Designing a minibinder against a spore coat protein

The target is a spore coat protein from the Bacillaceae, or possibly one domain of it. Its binding site consists mostly of beta strands and adjoining loops, which our 90-residue minibinder meets with four helices.

Target sequence: MESCDCRATLSATAVPVETLINRFPSSGMITVSARICDVNCSVKNSYISILYGDHQDQNNSFVFKSMLSSLPTCEPVSGGGIGMILTSKGEASGVNFNDNAILSNIHLLHETIIGNAICSILLTANGRTFEVPGCIFCISENNQN

Starting binder: MDKKSILEILLLLAKLNLDAMKGDSKEFLKVYSELQSKHPDKVDKLYNDPDNDEFKKGVKKIDDAVINNEDPIKELEKLIKKLKKEIKKQ

Computed backbone of the complex, before any changes:
Amino acid sequence: MESCDCRATLSATAVPVETLINRFPSSGMITVSARICDVNCSVKNSYISILYGDHQDQNNSFVFKSMLSSLPTCEPVSGGGIGMILTSKGEASGVNFNDNAILSNIHLLHETIIGNAICSILLTANGRTFEVPGCIFCISENNQN
Amino acid sequence: MDKKSILEILLLLAKLNLDAMKGDSKEFLKVYSELQSKHPDKVDKLYNDPDNDEFKKGVKKIDDAVINNEDPIKELEKLIKKLKKEIKKQ
Repeated sequence: MESCDCRATLSATAVPVETLINRFPSSGMITVSARICDVNCSVKNSYISILYGDHQDQNNSFVFKSMLSSLPTCEPVSGGGIGMILTSKGEASGVNFNDNAILSNIHLLHETIIGNAICSILLTANGRTFEVPGCIFCISENNQN
Repeated sequence: MDKKSILEILLLLAKLNLDAMKGDSKEFLKVYSELQSKHPDKVDKLYNDPDNDEFKKGVKKIDDAVINNEDPIKELEKLIKKLKKEIKKQ
């Protein structure tokens, strides 16, 4: 019957990444797993999980989990794909990143030439910021039809 | 890098994903620490090696368990059991 044009199911496992911790350069390993909406654009079972292991300081490693409560925004992008932007509140577990956390920005890009990427992650928890300013490639089941 | 070592790394990566989906941050940090101590820099090297089909196929199986199944936890647990059996064959 109905199909949701703004949904994604994605995974990136232990991808090497350059990051910013409180605006200072770092690097690590990131795992992102997400289900964003179903075929009916319902967020009921939607989630985002981000696992970050910092190569320089283990105290900056964390797990973030969020159940989505609001719909993402999708826009067409150059190159014949779609970009998705979302925000989410969740919980971080780690030494420096803990307690209530806000995923302020995550851009999911699906492009016919580059493929699927997760870009521009910004997460705040406990007065600290974690950023992935670039992109990491992921596998996605993109149902943009 | 030999096949057994690649399979052992893939097993740890599957466990990382499982721990995240269960929300088990203590187990995640434990598995991450094991990965760094036993296999320093090896994940980065494997990701940058375009010719390592065993690693690419293994990561794809982990990612596929997450994206293509209604119960990713159950599929990851199946994959972990399969990886353990494959490691024993080496």

Nothing here is measured at the bench; both the structures and the effects of mutations are computed. Every mutation is in the binder and is made on the parent sequence, meaning the best design so far.

1. V66K places a lysine in helix 4, where the valine rests against target S11. Which is predicted to bind more tightly, this design or the parent sequence? The parent sequence. The lysine hydrogen-bonds to target S11, T13 and S33, but binder N17 loses its bond to target T13. The long, charged side chain may be competing for partners that are already well served.

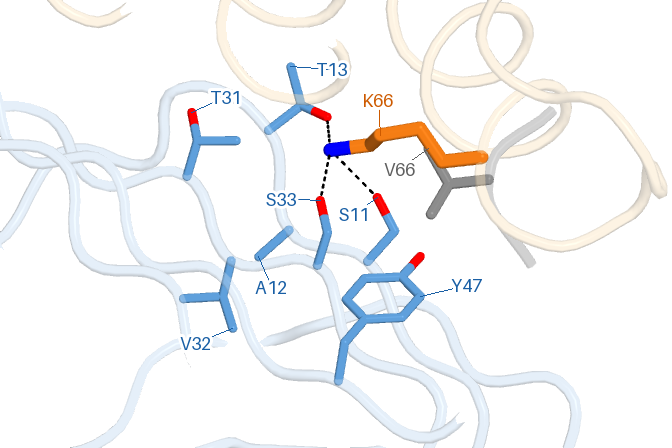
V66K, with the old side chain in gray, the new one in orange, and target residues including S11, T13 and S33 in blue. These views use one predicted model apiece and draw its polar contacts as dashes; some don't hold up in repeat predictions, and the text doesn't count them.

2. D63H replaces a helix 4 aspartate that hydrogen-bonds to target S11 and T13 and touches I139. Is this design predicted to bind more tightly? No, much more weakly. Histidine keeps the bond to target S11 but misses T13, suggesting that a compact carboxylate bridges these two residues better than a ring can.

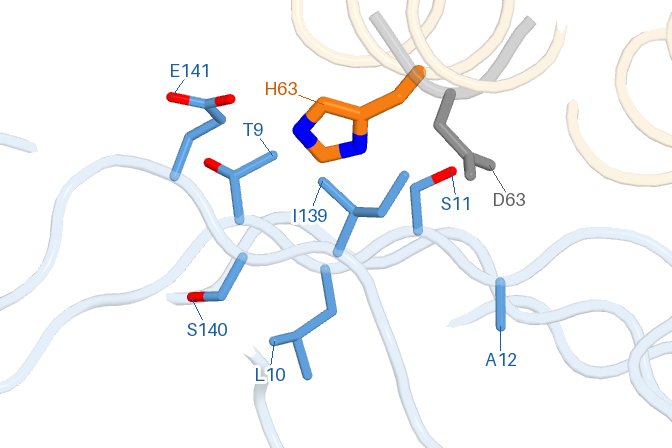
D63H beside target S11, A12 and I139.

3. I62F+V66E changes two helix 4 residues that lie against target T13 and S11, respectively. Is predicted binding enhanced? No, it is greatly diminished, and the binder cannot be placed reliably. Added bulk or a buried charge could be responsible, but the two cannot be separated here.

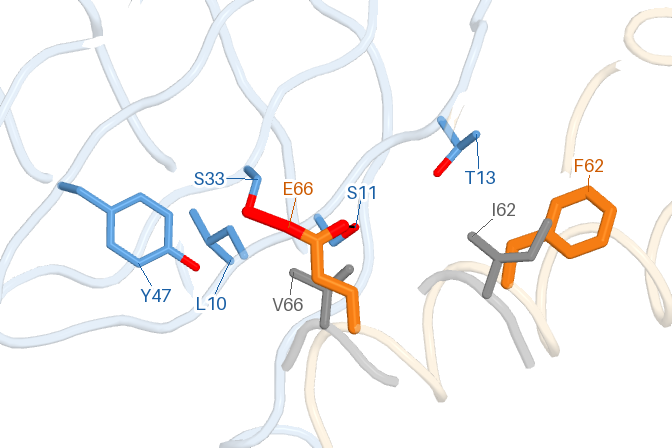
I62F+V66E near target S11, T13 and S33.

4. L13H+F28Y alters a helix 1 leucine touching target A14 and a helix 2 phenylalanine touching target L51, Y52 and V63. Is modelled binding lower or higher afterward? Far lower, with no dependable arrangement of the complex. Both mutations bring polar groups to largely nonpolar contacts, so either might do harm.

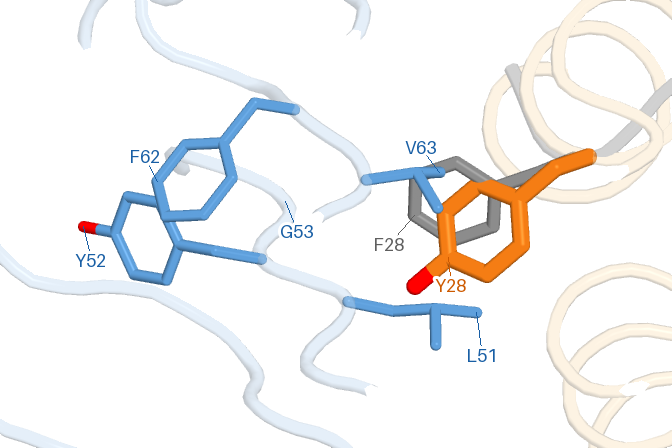
F28Y laid onto the earlier design's pose, with target L51, Y52 and V63.

5. P40G+D63S replaces a loop proline with no lasting target contact and the aspartate that bridges target S11 and T13. Which should bind more tightly, this design or the parent sequence? The prediction strongly favors the parent sequence and leaves the variant's position uncertain. Serine may be too short to form the bridge, while glycine may loosen the loop.

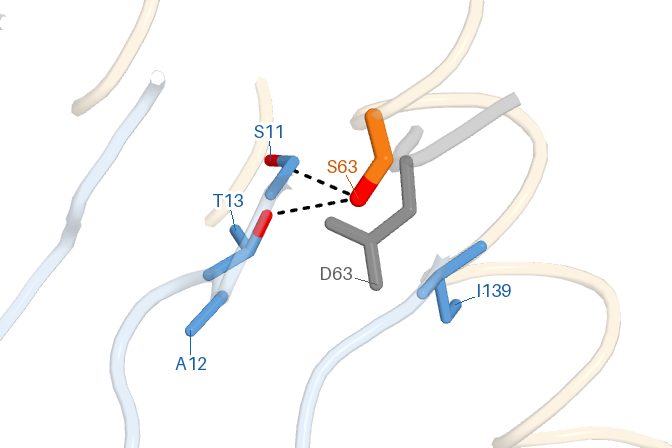
D63S beside target S11, T13 and I139.

6. Y47F removes the hydroxyl from a helix 3 tyrosine that hydrogen-bonds to the backbone of target T13 and lies along A14, V15 and P16. Does the model predict tighter binding? No, weaker. The ring keeps its packing partners, so the missing backbone bond is the likely cost.

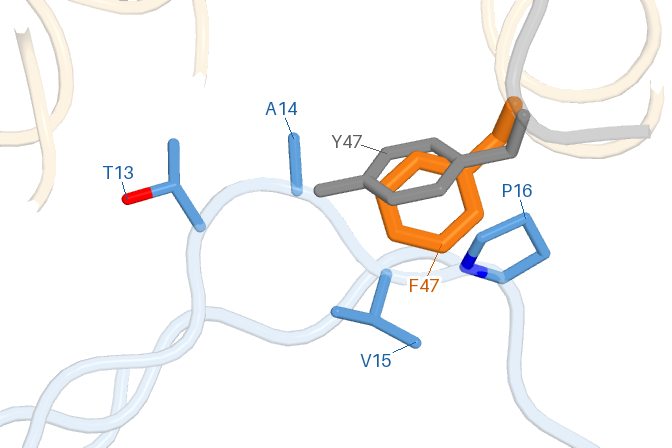
Y47F against target T13, A14, V15 and P16.

7. Y47D puts aspartate in place of that same tyrosine, which covers target T13 through P16. Does this enhance computed binding? No, it falls sharply, and no trustworthy complex emerges. A short, charged side chain probably supplies neither the ring's packing nor the hydroxyl's reach.

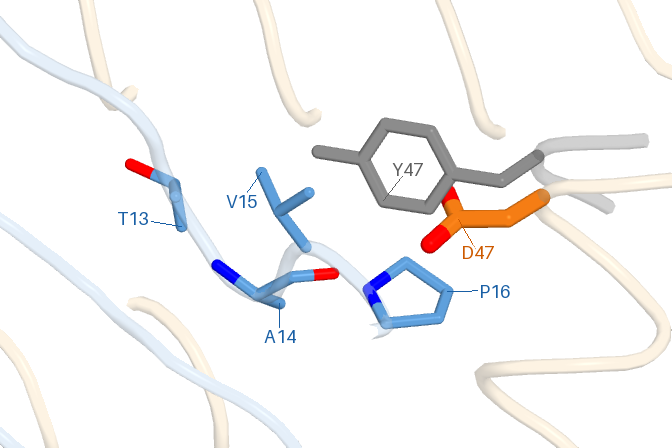
Y47D beside target T13, A14, V15 and P16.

8. M21L+D53I changes a helix 1 methionine, which touches target Y47 and has a backbone hydrogen bond with target K65, and a helix 4 aspartate without a regular target partner. Is predicted binding lower or higher? Higher, and both mutations enter the parent sequence. L21 keeps the methionine's contacts and I53 gains none. Binder N17 now bonds to target S11 and touches T31, while binder A20 gains a backbone bond with target S49. Helix 1 may sit better, though neither mutation can be credited alone.

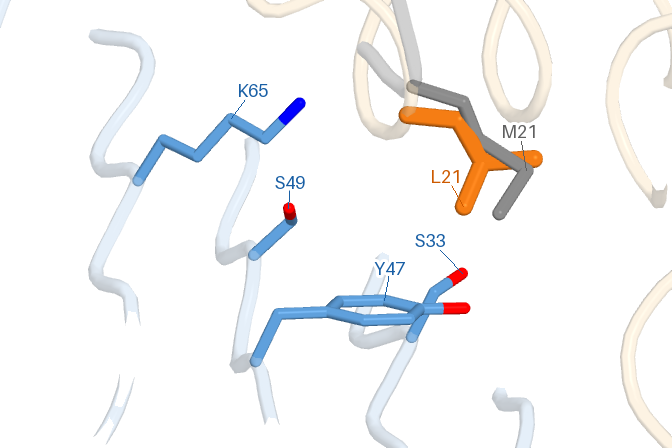
M21L near target Y47, S49 and K65.

9. V43Y+D63V enlarges a helix 3 valine touching target M29 and removes the carboxylate bonded to target S11 and T13. Which is expected to hold the target more tightly, this design or the new parent sequence? The parent sequence, by far; the variant has no reliable placement. Valine's side chain cannot form hydrogen bonds, a plausible cause, though the tyrosine might also crowd its neighbors.

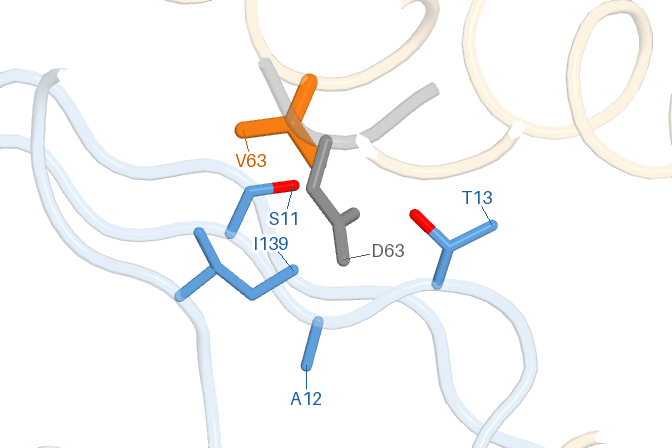
D63V beside target S11, T13 and I139.

10. S25L+D63H changes a helix 2 serine touching target V63 and S93, along with the aspartate bridging target S11 and T13. Is the pair predicted to bind more tightly? No, far more weakly. Leucine adds contact with target F62, but histidine misses target T13, and binder D64 comes close to the likewise negative target E141. The broken bridge and charge repulsion may both contribute.

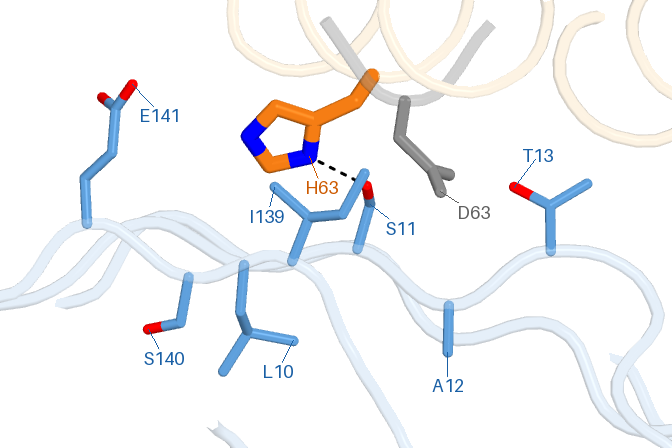
D63H with target S11, T13, I139 and E141.

11. D63H now appears alone on the updated parent sequence, again replacing the link to target S11 and T13. Is modelled binding enhanced? No, it is greatly diminished. Histidine lies against target L10, S11 and I139 but makes neither hydrogen bond. This mutation is damaging without S25L, apparently because packing cannot replace those bonds.

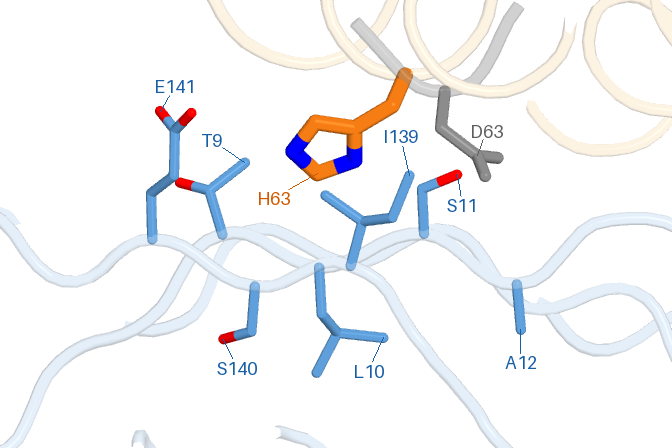
D63H among target L10, S11 and I139.

12. Y32R replaces a helix 2 tyrosine that touches target M29 and Q58 and hydrogen-bonds to H55 and the backbone of G53 and D54. Is computed binding lower or higher? Much lower. Arginine retains only contact with target G53 and the bond to D54. A flexible chain seems a poor substitute for a rigid ring that packs while positioning a hydroxyl.

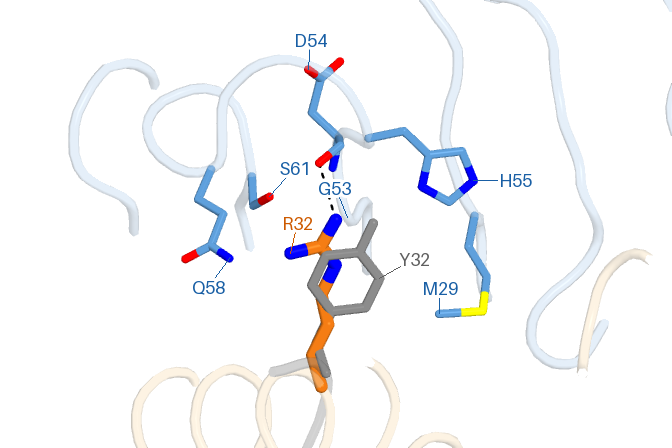
Y32R with target M29, G53, D54 and H55.

13. Y32S+S33H shortens that tyrosine, which spans target M29 and G53 through H55, and replaces the neighboring serine, bonded to target Q58. Which has the tighter predicted binding, this design or the parent sequence? The parent sequence, by a wide margin. Binder S32 only grazes target G53 and Q58, and binder H33 scarcely reaches target Q58. Losing the tyrosine's network is a likely cause, although S33H may add to it.

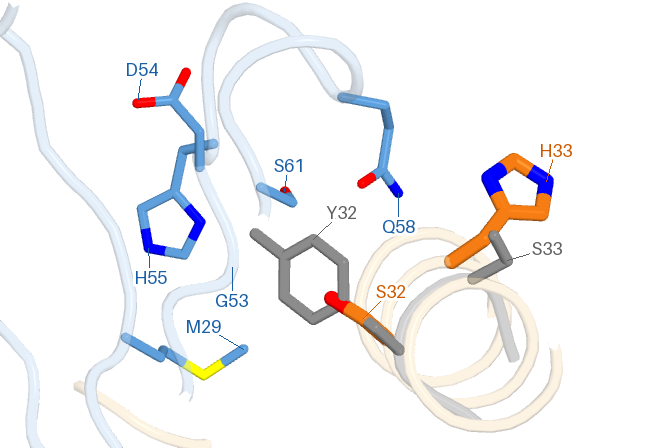
Y32S+S33H near target G53, H55 and Q58.

14. K60T shortens a helix 4 lysine that leans on target I139. Should this design bind more tightly? No, the prediction is weaker binding. Threonine makes no consistent target contact, which suggests that lysine's long hydrocarbon stem is useful for reaching the isoleucine.

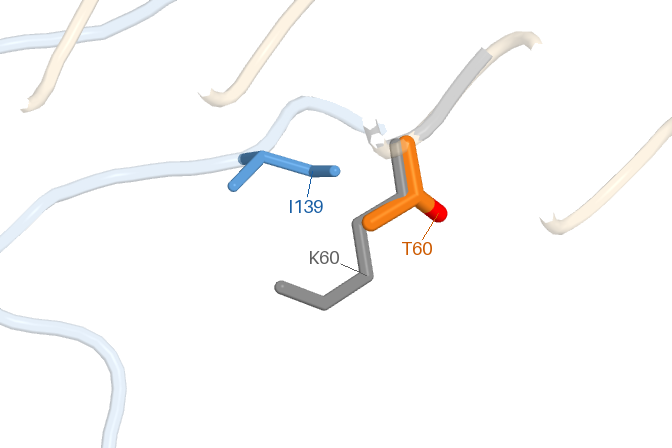
K60T beside target I139.

15. F28W enlarges the ring seated against target L51, Y52, G53, S61 and V63. Is predicted binding enhanced? No, diminished. Despite its size, tryptophan keeps only target L51, Y52 and V63 as partners, so phenylalanine probably matches the shape of this patch better.

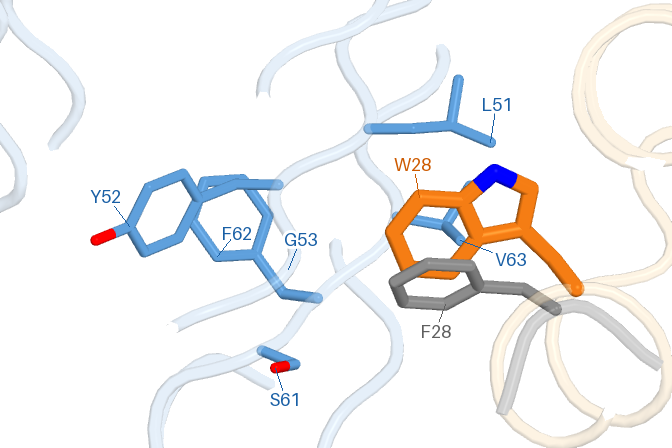
F28W against target L51, Y52, G53, S61 and V63.

16. V66A trims the valine that touches target S11 and shares a backbone hydrogen bond with target R35. Is modelled binding lower or higher? Higher, so V66A joins the parent sequence. Alanine gives up target S11 but keeps the bond with R35, and binder N68 gains its own backbone bond with that arginine. Although binder N17 and L21 lose some contacts, the smaller side chain may let the end of helix 4 settle more comfortably, which would also fit lysine's poor showing.

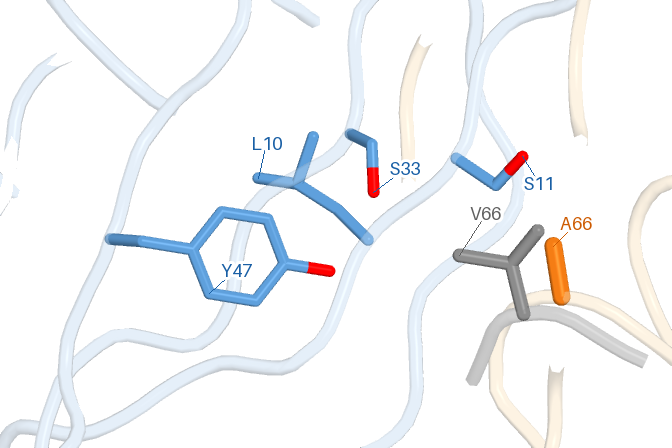
V66A near target L10, S11, S33 and Y47.

17. A20M+P40K changes a helix 1 alanine, which touches target L51 and has a backbone bond with S49, and the loop proline that lacks a stable target partner. Which does the model favor for binding, this design or the parent sequence? The parent sequence, strongly. Methionine touches target T31, S49 and L51, and lysine reaches target H55, but binder S25, F28 and L35 each lose packing. Either the extra bulk or the altered loop may unseat helix 2.

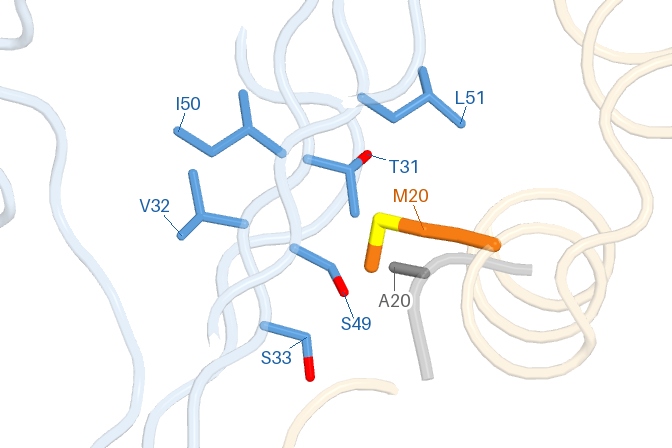
A20M beside target T31, S49 and L51.

18. L13F+N17F puts rings on helix 1, where the leucine touches target A14 and the asparagine hydrogen-bonds to target S11 and T13. Is tighter binding predicted? No, much weaker binding. F13 lies against target T13 and A14, and F17 against target T13, T31 and S33, but the asparagine's bonds vanish, as does the one from binder N68 to target R35. Covering hydroxyl groups without offering them partners is probably costly, though neither mutation is tested alone.

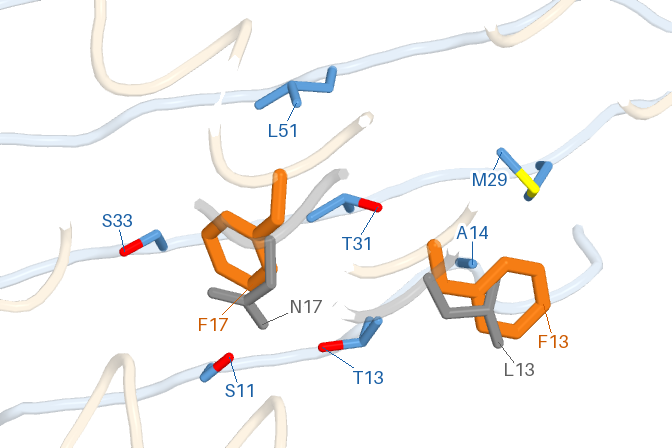
L13F+N17F with target S11, T13, A14, T31 and S33.

19. L46V shortens a helix 3 leucine that has no persistent contact with the target. Is computed binding lower or higher? Far lower. The binder shifts: its N17 trades target S11 and T13 for T31, and its L13 leaves target A14. Valine has no steady target partner either, so direct contacts do not explain the shift; the leucine may help hold the binder's helices in place.

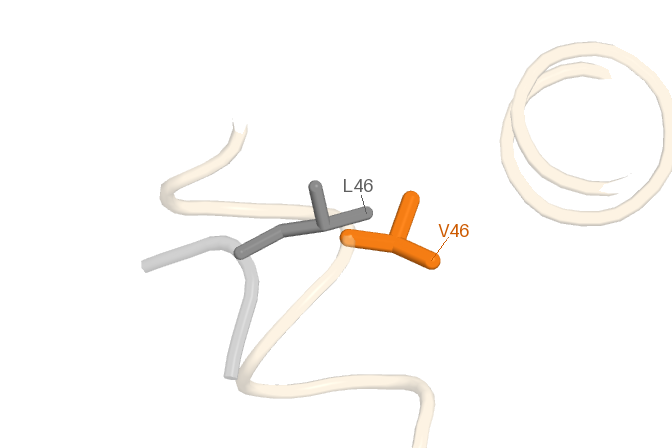
L46V, with the old binder laid onto the new pose.

The best design overall carries M21L+D53I+V66A. It is predicted to bind far better than the starting binder, and its interface is modelled with confidence.

Final binder: MDKKSILEILLLLAKLNLDALKGDSKEFLKVYSELQSKHPDKVDKLYNDPDNIEFKKGVKKIDDAAINNEDPIKELEKLIKKLKKEIKKQ

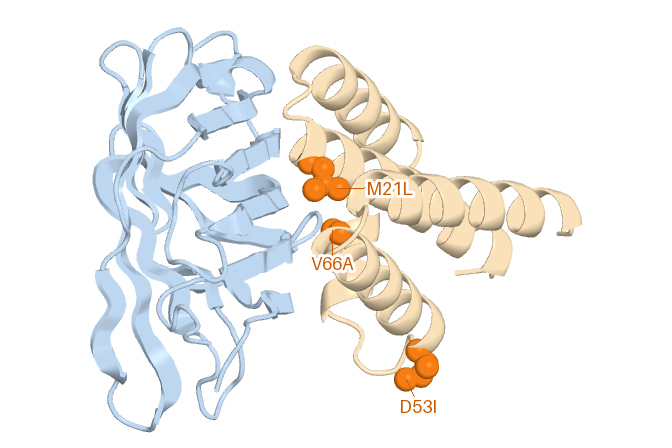
The final complex, with the target in pale blue, the binder in pale orange, and the side chains from M21L+D53I+V66A as orange spheres.

What does this target want from a binder? The predictions favor compact hydrogen-bonding side chains facing target S11 and T13, supplied by binder D63 and N17. Every design that replaces D63 fares much worse. They also favor tyrosines at binder positions 32 and 47, each combining ring packing with hydrogen bonding to the target backbone, and phenylalanine at 28 against target L51, Y52 and V63.

Around these anchors, the predictions prefer a small alanine at binder position 66, leucine at 46, and L21 with I53 as a pair. Lysine is preferred to threonine at 60, although its contact with target I139 is not a steady feature of the final complex. Binder L13, N17 and A20 look worth keeping, on the evidence of paired mutations only. The predictions argue against trading hydrogen bonds for bulk, shrinking or charging the tyrosine anchors, and assuming that a residue without target contacts is free to change.